# A minibinder against an actinomycete carrier domain-containing protein

The starting design is a 73-residue helical minibinder that lays its second helix against a carrier domain-containing protein from Actinomycetes.

Target sequence: MTDTPSERPGADQIAAGVTAFLHERVKVTPDPEQDLFAAGLVSSMFAMELVVHLEREHDIVIAGPDLVLDNFRSVRRMTDLVLRLREEPVASGA

Starting binder: SPELRRRYEEYVKELIESVEELADEIEELLMEVASEKLDEEEAEEVRLIFEEIVFKYLAPRVQEFKEELRRLQ

Structure prediction before any mutation:
């Protein structure tokens, strides 16, 4: 647990962070709505790296019904996922 | 032993690469068959089912081995 409510990033900041991660790892800068899998920009294997990145960056747990490929199909979808999950208290991911 | 640890790391790296390559090859073959037998929408559904299986069942196991390699290095 590292974030406080008064310091949590907003949607634009989350989206920018996800975009930066994509740029660093696969050299793309997609529009927030762009389908990353249809364009061949992201594989299912790389999507698991996205899961780990988001869990660490935002101190959330992505599991069960949330661990579905559709949640990682675009920057916008990942942003929405992070926004939703950080409002759900969870045990430490330790 | 340090030598055994280094050989273990090498084997795991090779296994990861082989598994990733195999998953790609299986998808390619699946889509060749699907595109011959199914319409475009049905073939895309097959691809998504396979990618979901890879994401849910294979990718987490591969990630565990990648994290183990990072920890040993």
């Amino acid at each position: 647990m590292t974030d406080t409510p008064s310091e949590r990033p907003g949607a634009d900041q989350i989206a920018a962070g996800v975009t930066a991660f994509l740029h660093e790892r696969v050299k793309v800068t997609p529009d927030p709505e762009q389908d990353l899998f249809a364009a061949g920009l992201v594989s299912s294997m790389f999507a698991m790296e996205l899961v780990v990145h988001l869990e660490r960056e935002h101190d959330i747990v992505i599991a069960g019904p949330d661990l579905v490929l559709d949640n990682f199909r675009s920057v916008r979808r990942m942003t929405d996922l992070v926004l939703r999950l950080r409002e759900e208290p969870v045990a430490s991911g330790a | 032993s340090p030598e055994l640890r280094r050989r273990y790391e090498e084997y795991v790296k090779e296994l990861i690469e082989s598994v990733e390559e195999l998953a790609d090859e299986i998808e390619e073959l699946l889509m060749e068959v699907a595109s011959e037998k199914l319409d475009e929408e049905e073939a895309e559904e097959v691809r998504l089912i396979f990618e979901e299986i890879v994401f849910k069942y294979l990718a987490p196991r591969v990630q565990e081995f990648k994290e183990e390699l990072r920890r040993l290095q």

Binder F55 sits in a largely hydrophobic pocket formed by target S44, A47, M48, V51, L67, V68, L69 and F72. Binder L58, A59 and V62 cover target M45, while binder K66 and E67 form salt bridges with target E49 and R56, respectively. All structures and binding outcomes here are computed, and none is measured by experiment.

## 1. E20Y and K56W

The first mutant changes E to Y at position 20, which touches target M45, and K to W at position 56, which has no steady partner. The pair is predicted to make the binder bind far worse. No reliable pose emerges, leaving the cause unclear.

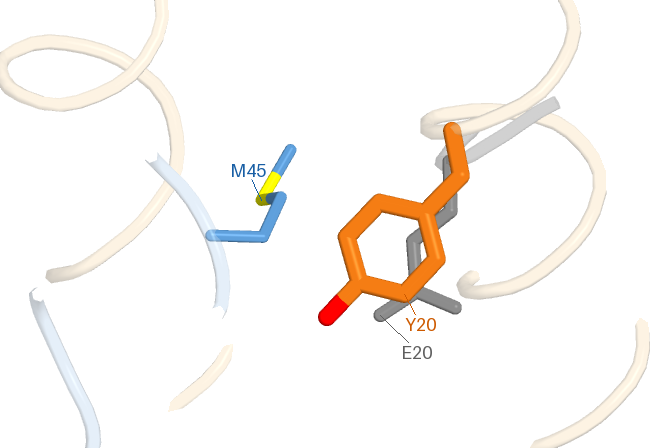
E20Y overlaid on the earlier pose near target M45, with the old side chain gray, the new one orange and the target blue. Each close-up shows one of several predicted models, with close polar atoms joined by dashes; the discussion ignores those that don't recur across predictions.

## 2. E20L and E52L

The changes are E to L at position 20, beside target M45, and E to L at position 52, which touches target L69 and hydrogen-bonds to its backbone. Under these changes, predicted affinity drops sharply. The binder's placement becomes uncertain; leucine's inability to form that hydrogen bond may contribute.

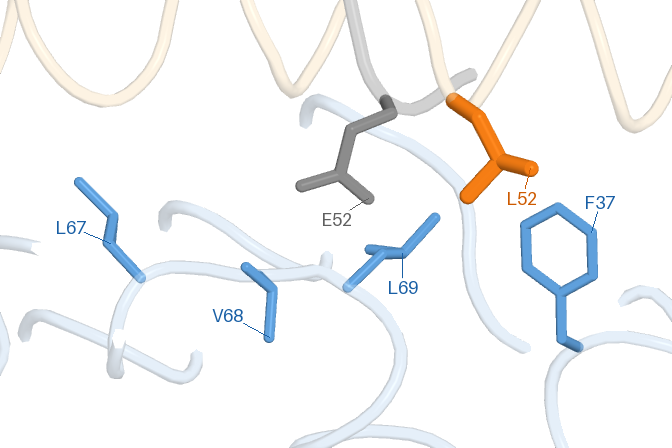
E52L beside target F37, L67, V68 and L69.

## 3. E20I and E52Y

The same neighbors of target M45 and L69 change again, E to I at position 20 and E to Y at position 52. Modelled binding suffers, with no dependable pose. One or both glutamates may help seat the starting design.

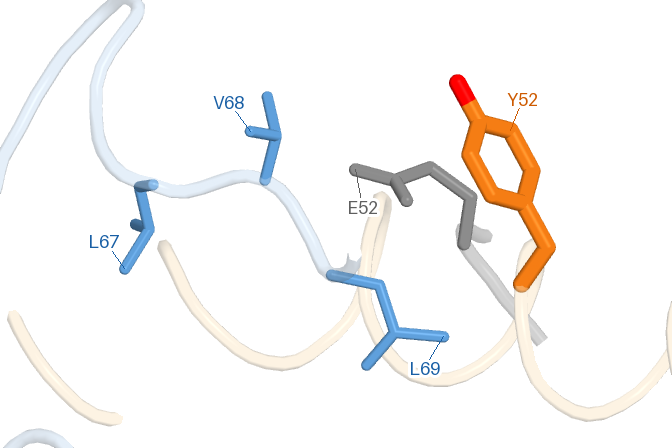
E52Y beside target L67, V68 and L69.

## 4. F55W and Q63L

F to W at position 55 alters the pocket residue, and Q to L at position 63 alters a contact with target M48 and V52. Together they make the binder bind worse in the prediction. L63 keeps its partners, while W55 keeps all but target V51, so the larger ring may fit less well.

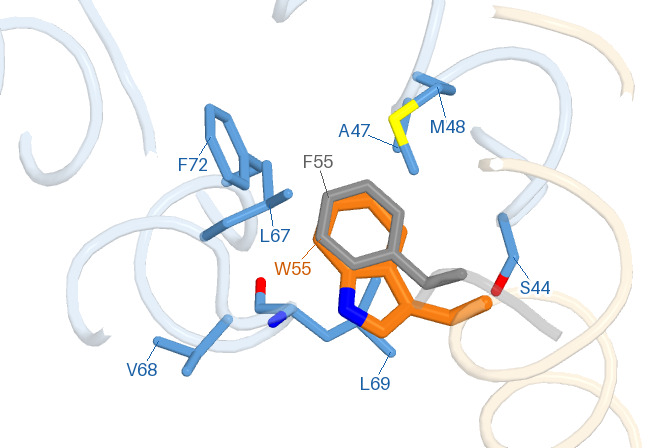
F55W among target S44, A47, M48, L67, V68, L69 and F72.

## 5. E52D and F55V

E to D at position 52 shortens the side chain reaching target L69, and F to V at position 55 shrinks the pocket residue. Computed affinity falls steeply, and the binder cannot be placed with confidence. Valine is probably too short to fill the pocket, though aspartate may share the blame.

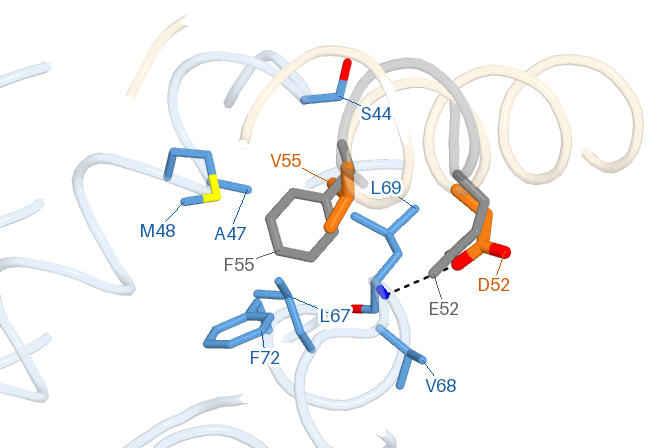
F55V and E52D, with target residues including M48, L69 and F72.

## 6. E52W and F55V

The pocket change F to V at position 55 now accompanies E to W at position 52, against target L69. Predicted binding suffers greatly. The pose is again unresolved, and nearby bulk apparently cannot replace a ring in the pocket.

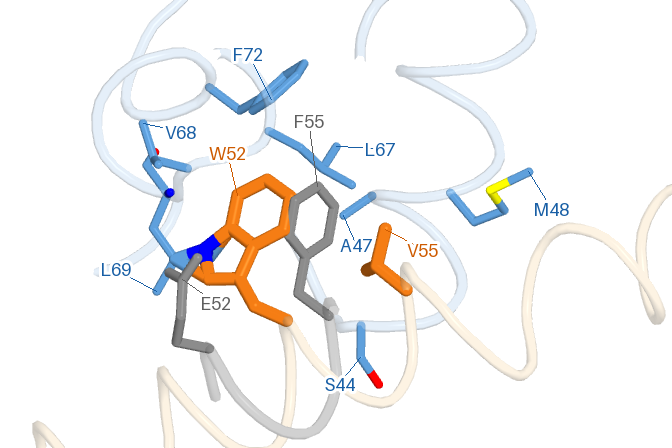
F55V and E52W, with target residues including A47, L67 and L69.

## 7. E52K and F55H

E to K at position 52 reverses the charge beside target L69, and F to H at position 55 swaps the pocket ring. The mutant is expected to bind far worse. With no trustworthy pose, one can only suspect that polar histidine suits this nonpolar site poorly, or that lysine disrupts the backbone contact.

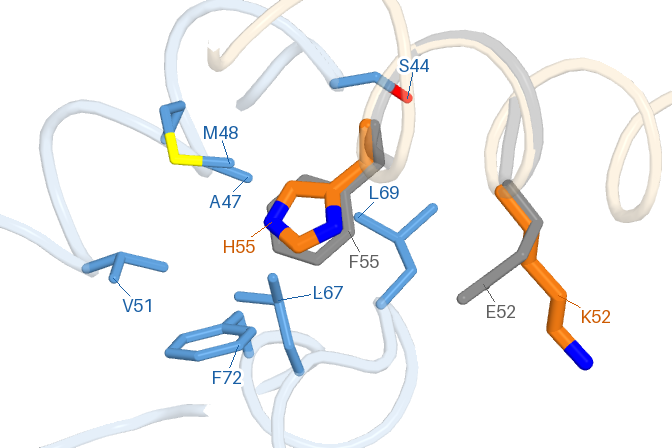
F55H and E52K overlaid on the earlier pose, near target M48, V51, L69 and F72.

## 8. E27G and I49S

E to G at position 27 and I to S at position 49 replace residues with no lasting target contact. Under this pair, predicted affinity holds about steady. Neither replacement engages the target, which probably explains the tolerance. The starting design remains the current lead.

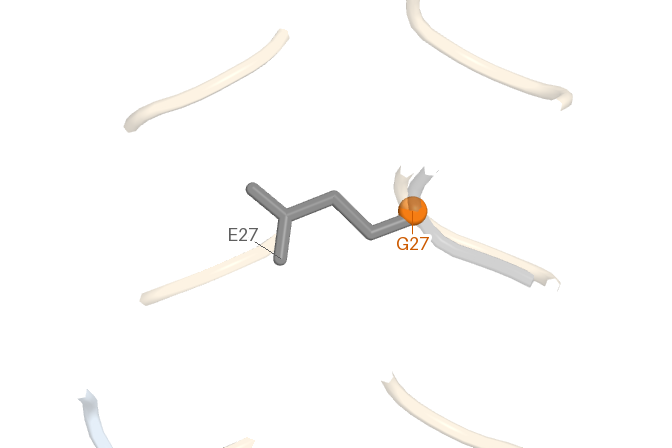
E27G, with no target residue close enough to draw.

## 9. L48F and P60W

L to F at position 48 enlarges a residue that only grazes target R73, and P to W at position 60 replaces one resting on target M48. Modelled binding improves greatly, and this mutant becomes the current lead.

Binder F48 packs against target F37, L69 and R73, while W60 has no stable contact. The pose shifts: binder Y8 meets target V52 and hydrogen-bonds to target E55, binder A59 leaves target M48, and binder Q63 leaves target M48 and V52. The new ring plausibly covers a hydrophobic patch that leucine missed, but removing a helix-distorting proline could also reseat the binder. Neither change can be credited alone.

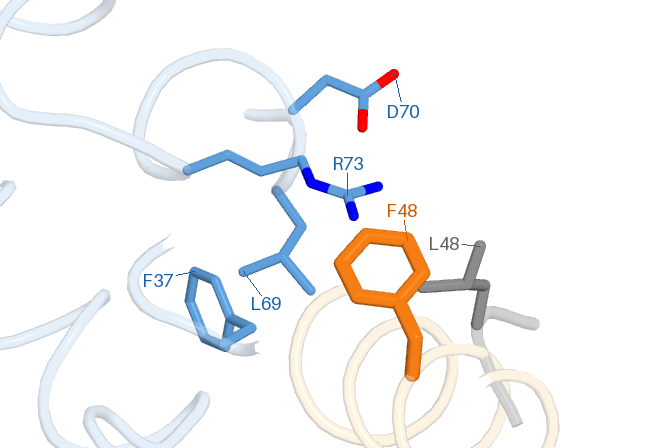
L48F beside target F37, L69, D70 and R73.

## 10. V62K and L69V

V to K at position 62 replaces a contact with target M48, while L to V at position 69 lies off the interface. These changes are predicted to make binding far worse. Binder K62 touches target V51, pairs with target E55 and hydrogen-bonds to the backbone of target I62, while binder K66 loses those same polar links. The new lysine seems to displace an existing one at the cost of hydrophobic packing.

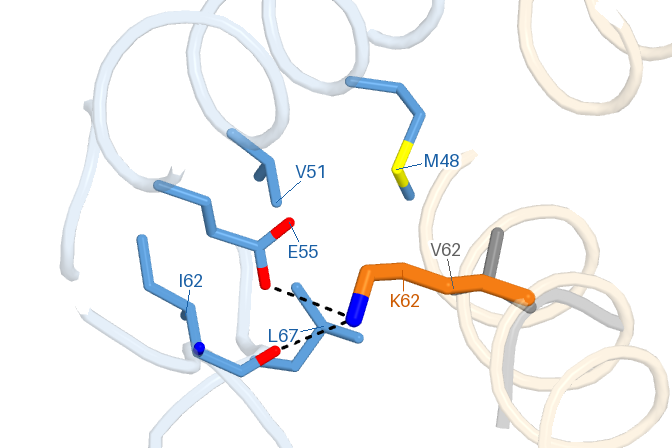
V62K among target M48, V51, E55, I62 and L67.

## 11. F55T and K66N

F to T at position 55 changes the pocket residue, and K to N at position 66 changes the partner of target E55 and I62. Computed affinity goes down sharply, and no convincing pose remains. A small polar residue probably underfills the pocket, and neutral asparagine cannot form a salt bridge.

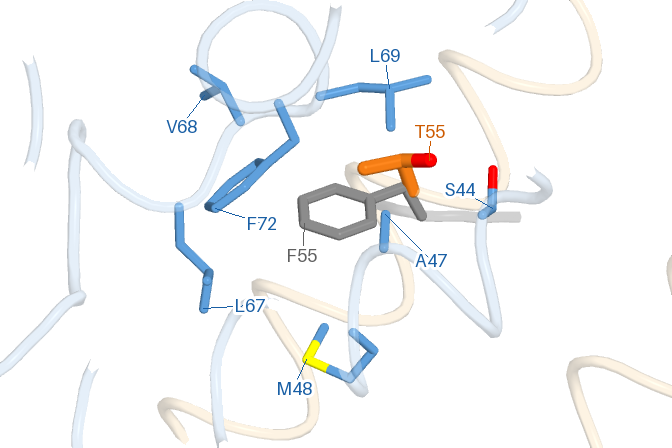
F55T overlaid on the earlier pose, near target A47, M48, L69 and F72.

## 12. E52A and F55M

E to A at position 52 trims a contact with target L69, alongside F to M at position 55 in the pocket. Here predicted binding suffers. A52 scarcely reaches target L69, and M55 misses target S44 and V51. Binder E51 and K66 each lose a hydrogen bond, and binder V62 leaves target M48. Flexible methionine and short alanine may brace the helix less firmly.

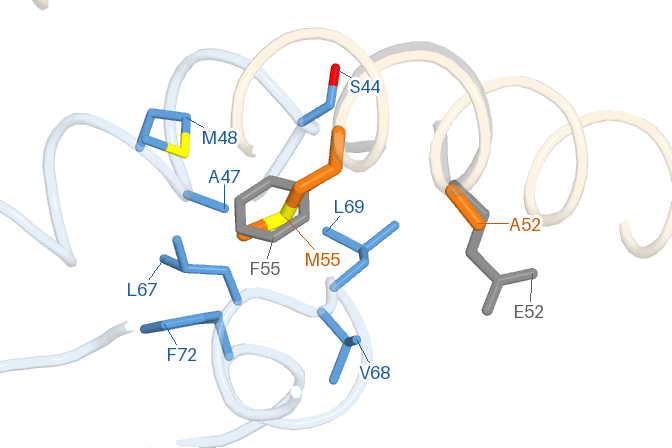
F55M and E52A, with target residues including S44, M48, L69 and F72.

## 13. V12L and E51W

V to L at position 12 alters a contact with target V52. E to W at position 51 replaces a residue that touches target F37 and hydrogen-bonds to target S44. The mutant is modelled to bind far worse. W51 keeps the F37 contact and the bond from its own backbone, but the glutamate's side-chain bonds vanish. Binder L12 only brushes target M48, and binder E9 leaves target V52. Losses at either site could be responsible.

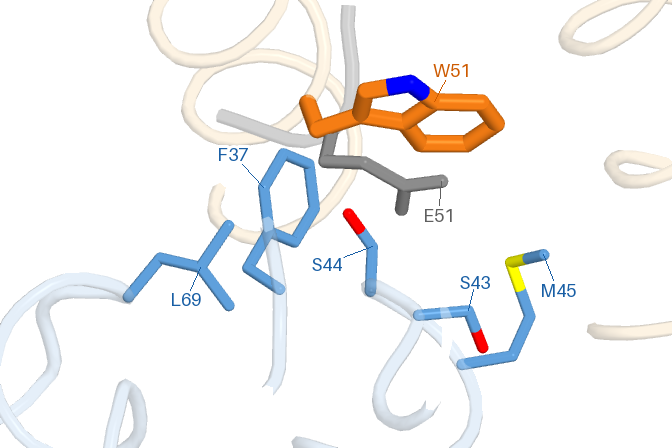
E51W beside target F37, S43, S44, M45 and L69.

## 14. E27G and Q63N

E to G at position 27, away from the target, returns with Q to N at position 63, which now rests on target L67. Under these changes, predicted affinity goes up, and both pass into the current lead.

Binder N63 hydrogen-bonds to the backbone of target G64, binder V62 gains target L67, and G27 stays unengaged. The shorter amide plausibly suits this target loop, although it is not tested alone.

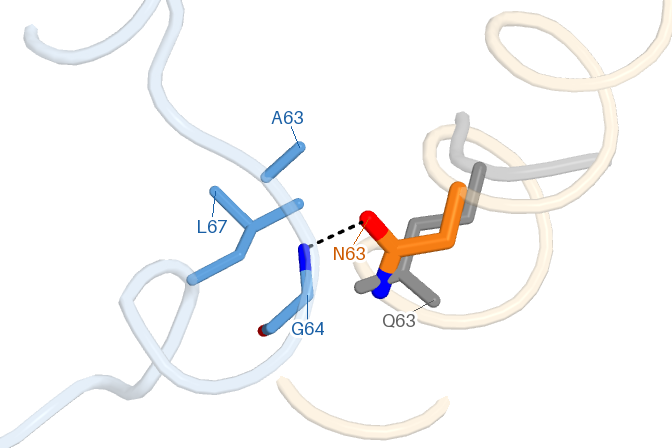
Q63N beside target A63, G64 and L67.

## 15. E44Y and L58I

E to Y at position 44 replaces a glancing contact with target A38, and L to I at position 58 reshapes a residue lying on target M45 and M48. Computed binding suffers. Yet Y44 packs against target F37 and A38 and bonds to the latter's backbone, and I58 keeps its partners. Binder V12 gains target M48, binder A23 leaves target M45, and binder E52 approaches target D70. Repulsion between those acids may contribute, but the contacts give no clear explanation.

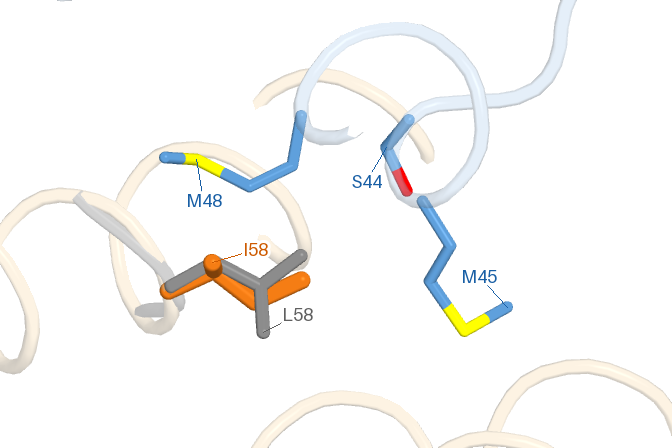
L58I beside target S44, M45 and M48.

## 16. Y8M and N63T

Y to M at position 8 replaces the ring against target V52 and E55, and N to T at position 63 replaces the partner of target G64. The pair is predicted to make the binder bind far worse. Its placement is uncertain, but methionine lacks tyrosine's hydroxyl and threonine may not reach the loop.

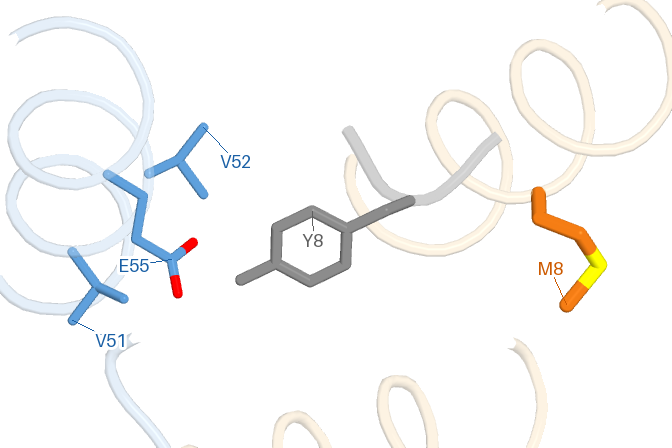
Y8M overlaid on the earlier pose, near target V51, V52 and E55.

## What the target wants from a binder

The best design is mutant 14, carrying E27G, L48F, P60W and Q63N. Its interface is confidently modelled, and it is predicted to bind far better than the start.

Final binder: SPELRRRYEEYVKELIESVEELADEIGELLMEVASEKLDEEEAEEVRFIFEEIVFKYLAWRVNEFKEELRRLQ

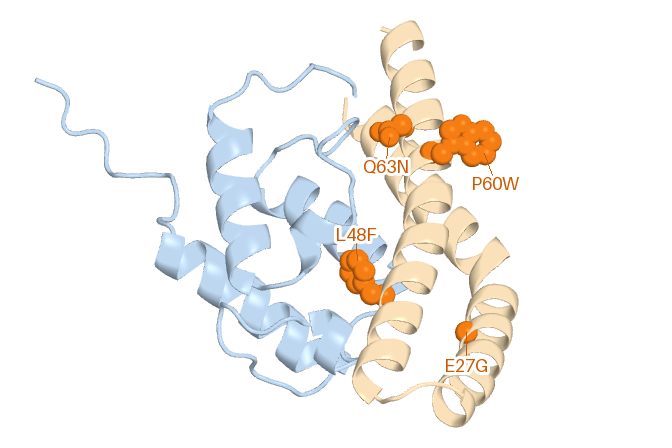
The final complex, with the target pale blue, the binder pale orange and side chains that differ from the start as orange spheres.

The predictions favor a hydrophobic core, with phenylalanine at binder position 55 in the pocket and another at 48 against target F37, L69 and R73. Aliphatic binder residues I16, L58 and V62 cover the surface formed by target M45, M48 and L67.

Around this core they favor well-placed polar groups: binder E51 at target S44, binder Y8 and K66 at target E55, binder E9 at target R56, and binder N63 at the backbone of target G64. Binder E20 and E52 are best retained, against target M45 and L69.

They disfavor smaller, larger or more polar residues at binder position 55, a competing lysine at 62, and trading hydrogen-bonding side chains for hydrophobic bulk. Added contacts alone do not guarantee better predicted binding. Because every mutant pairs two changes, each single-position preference remains an inference.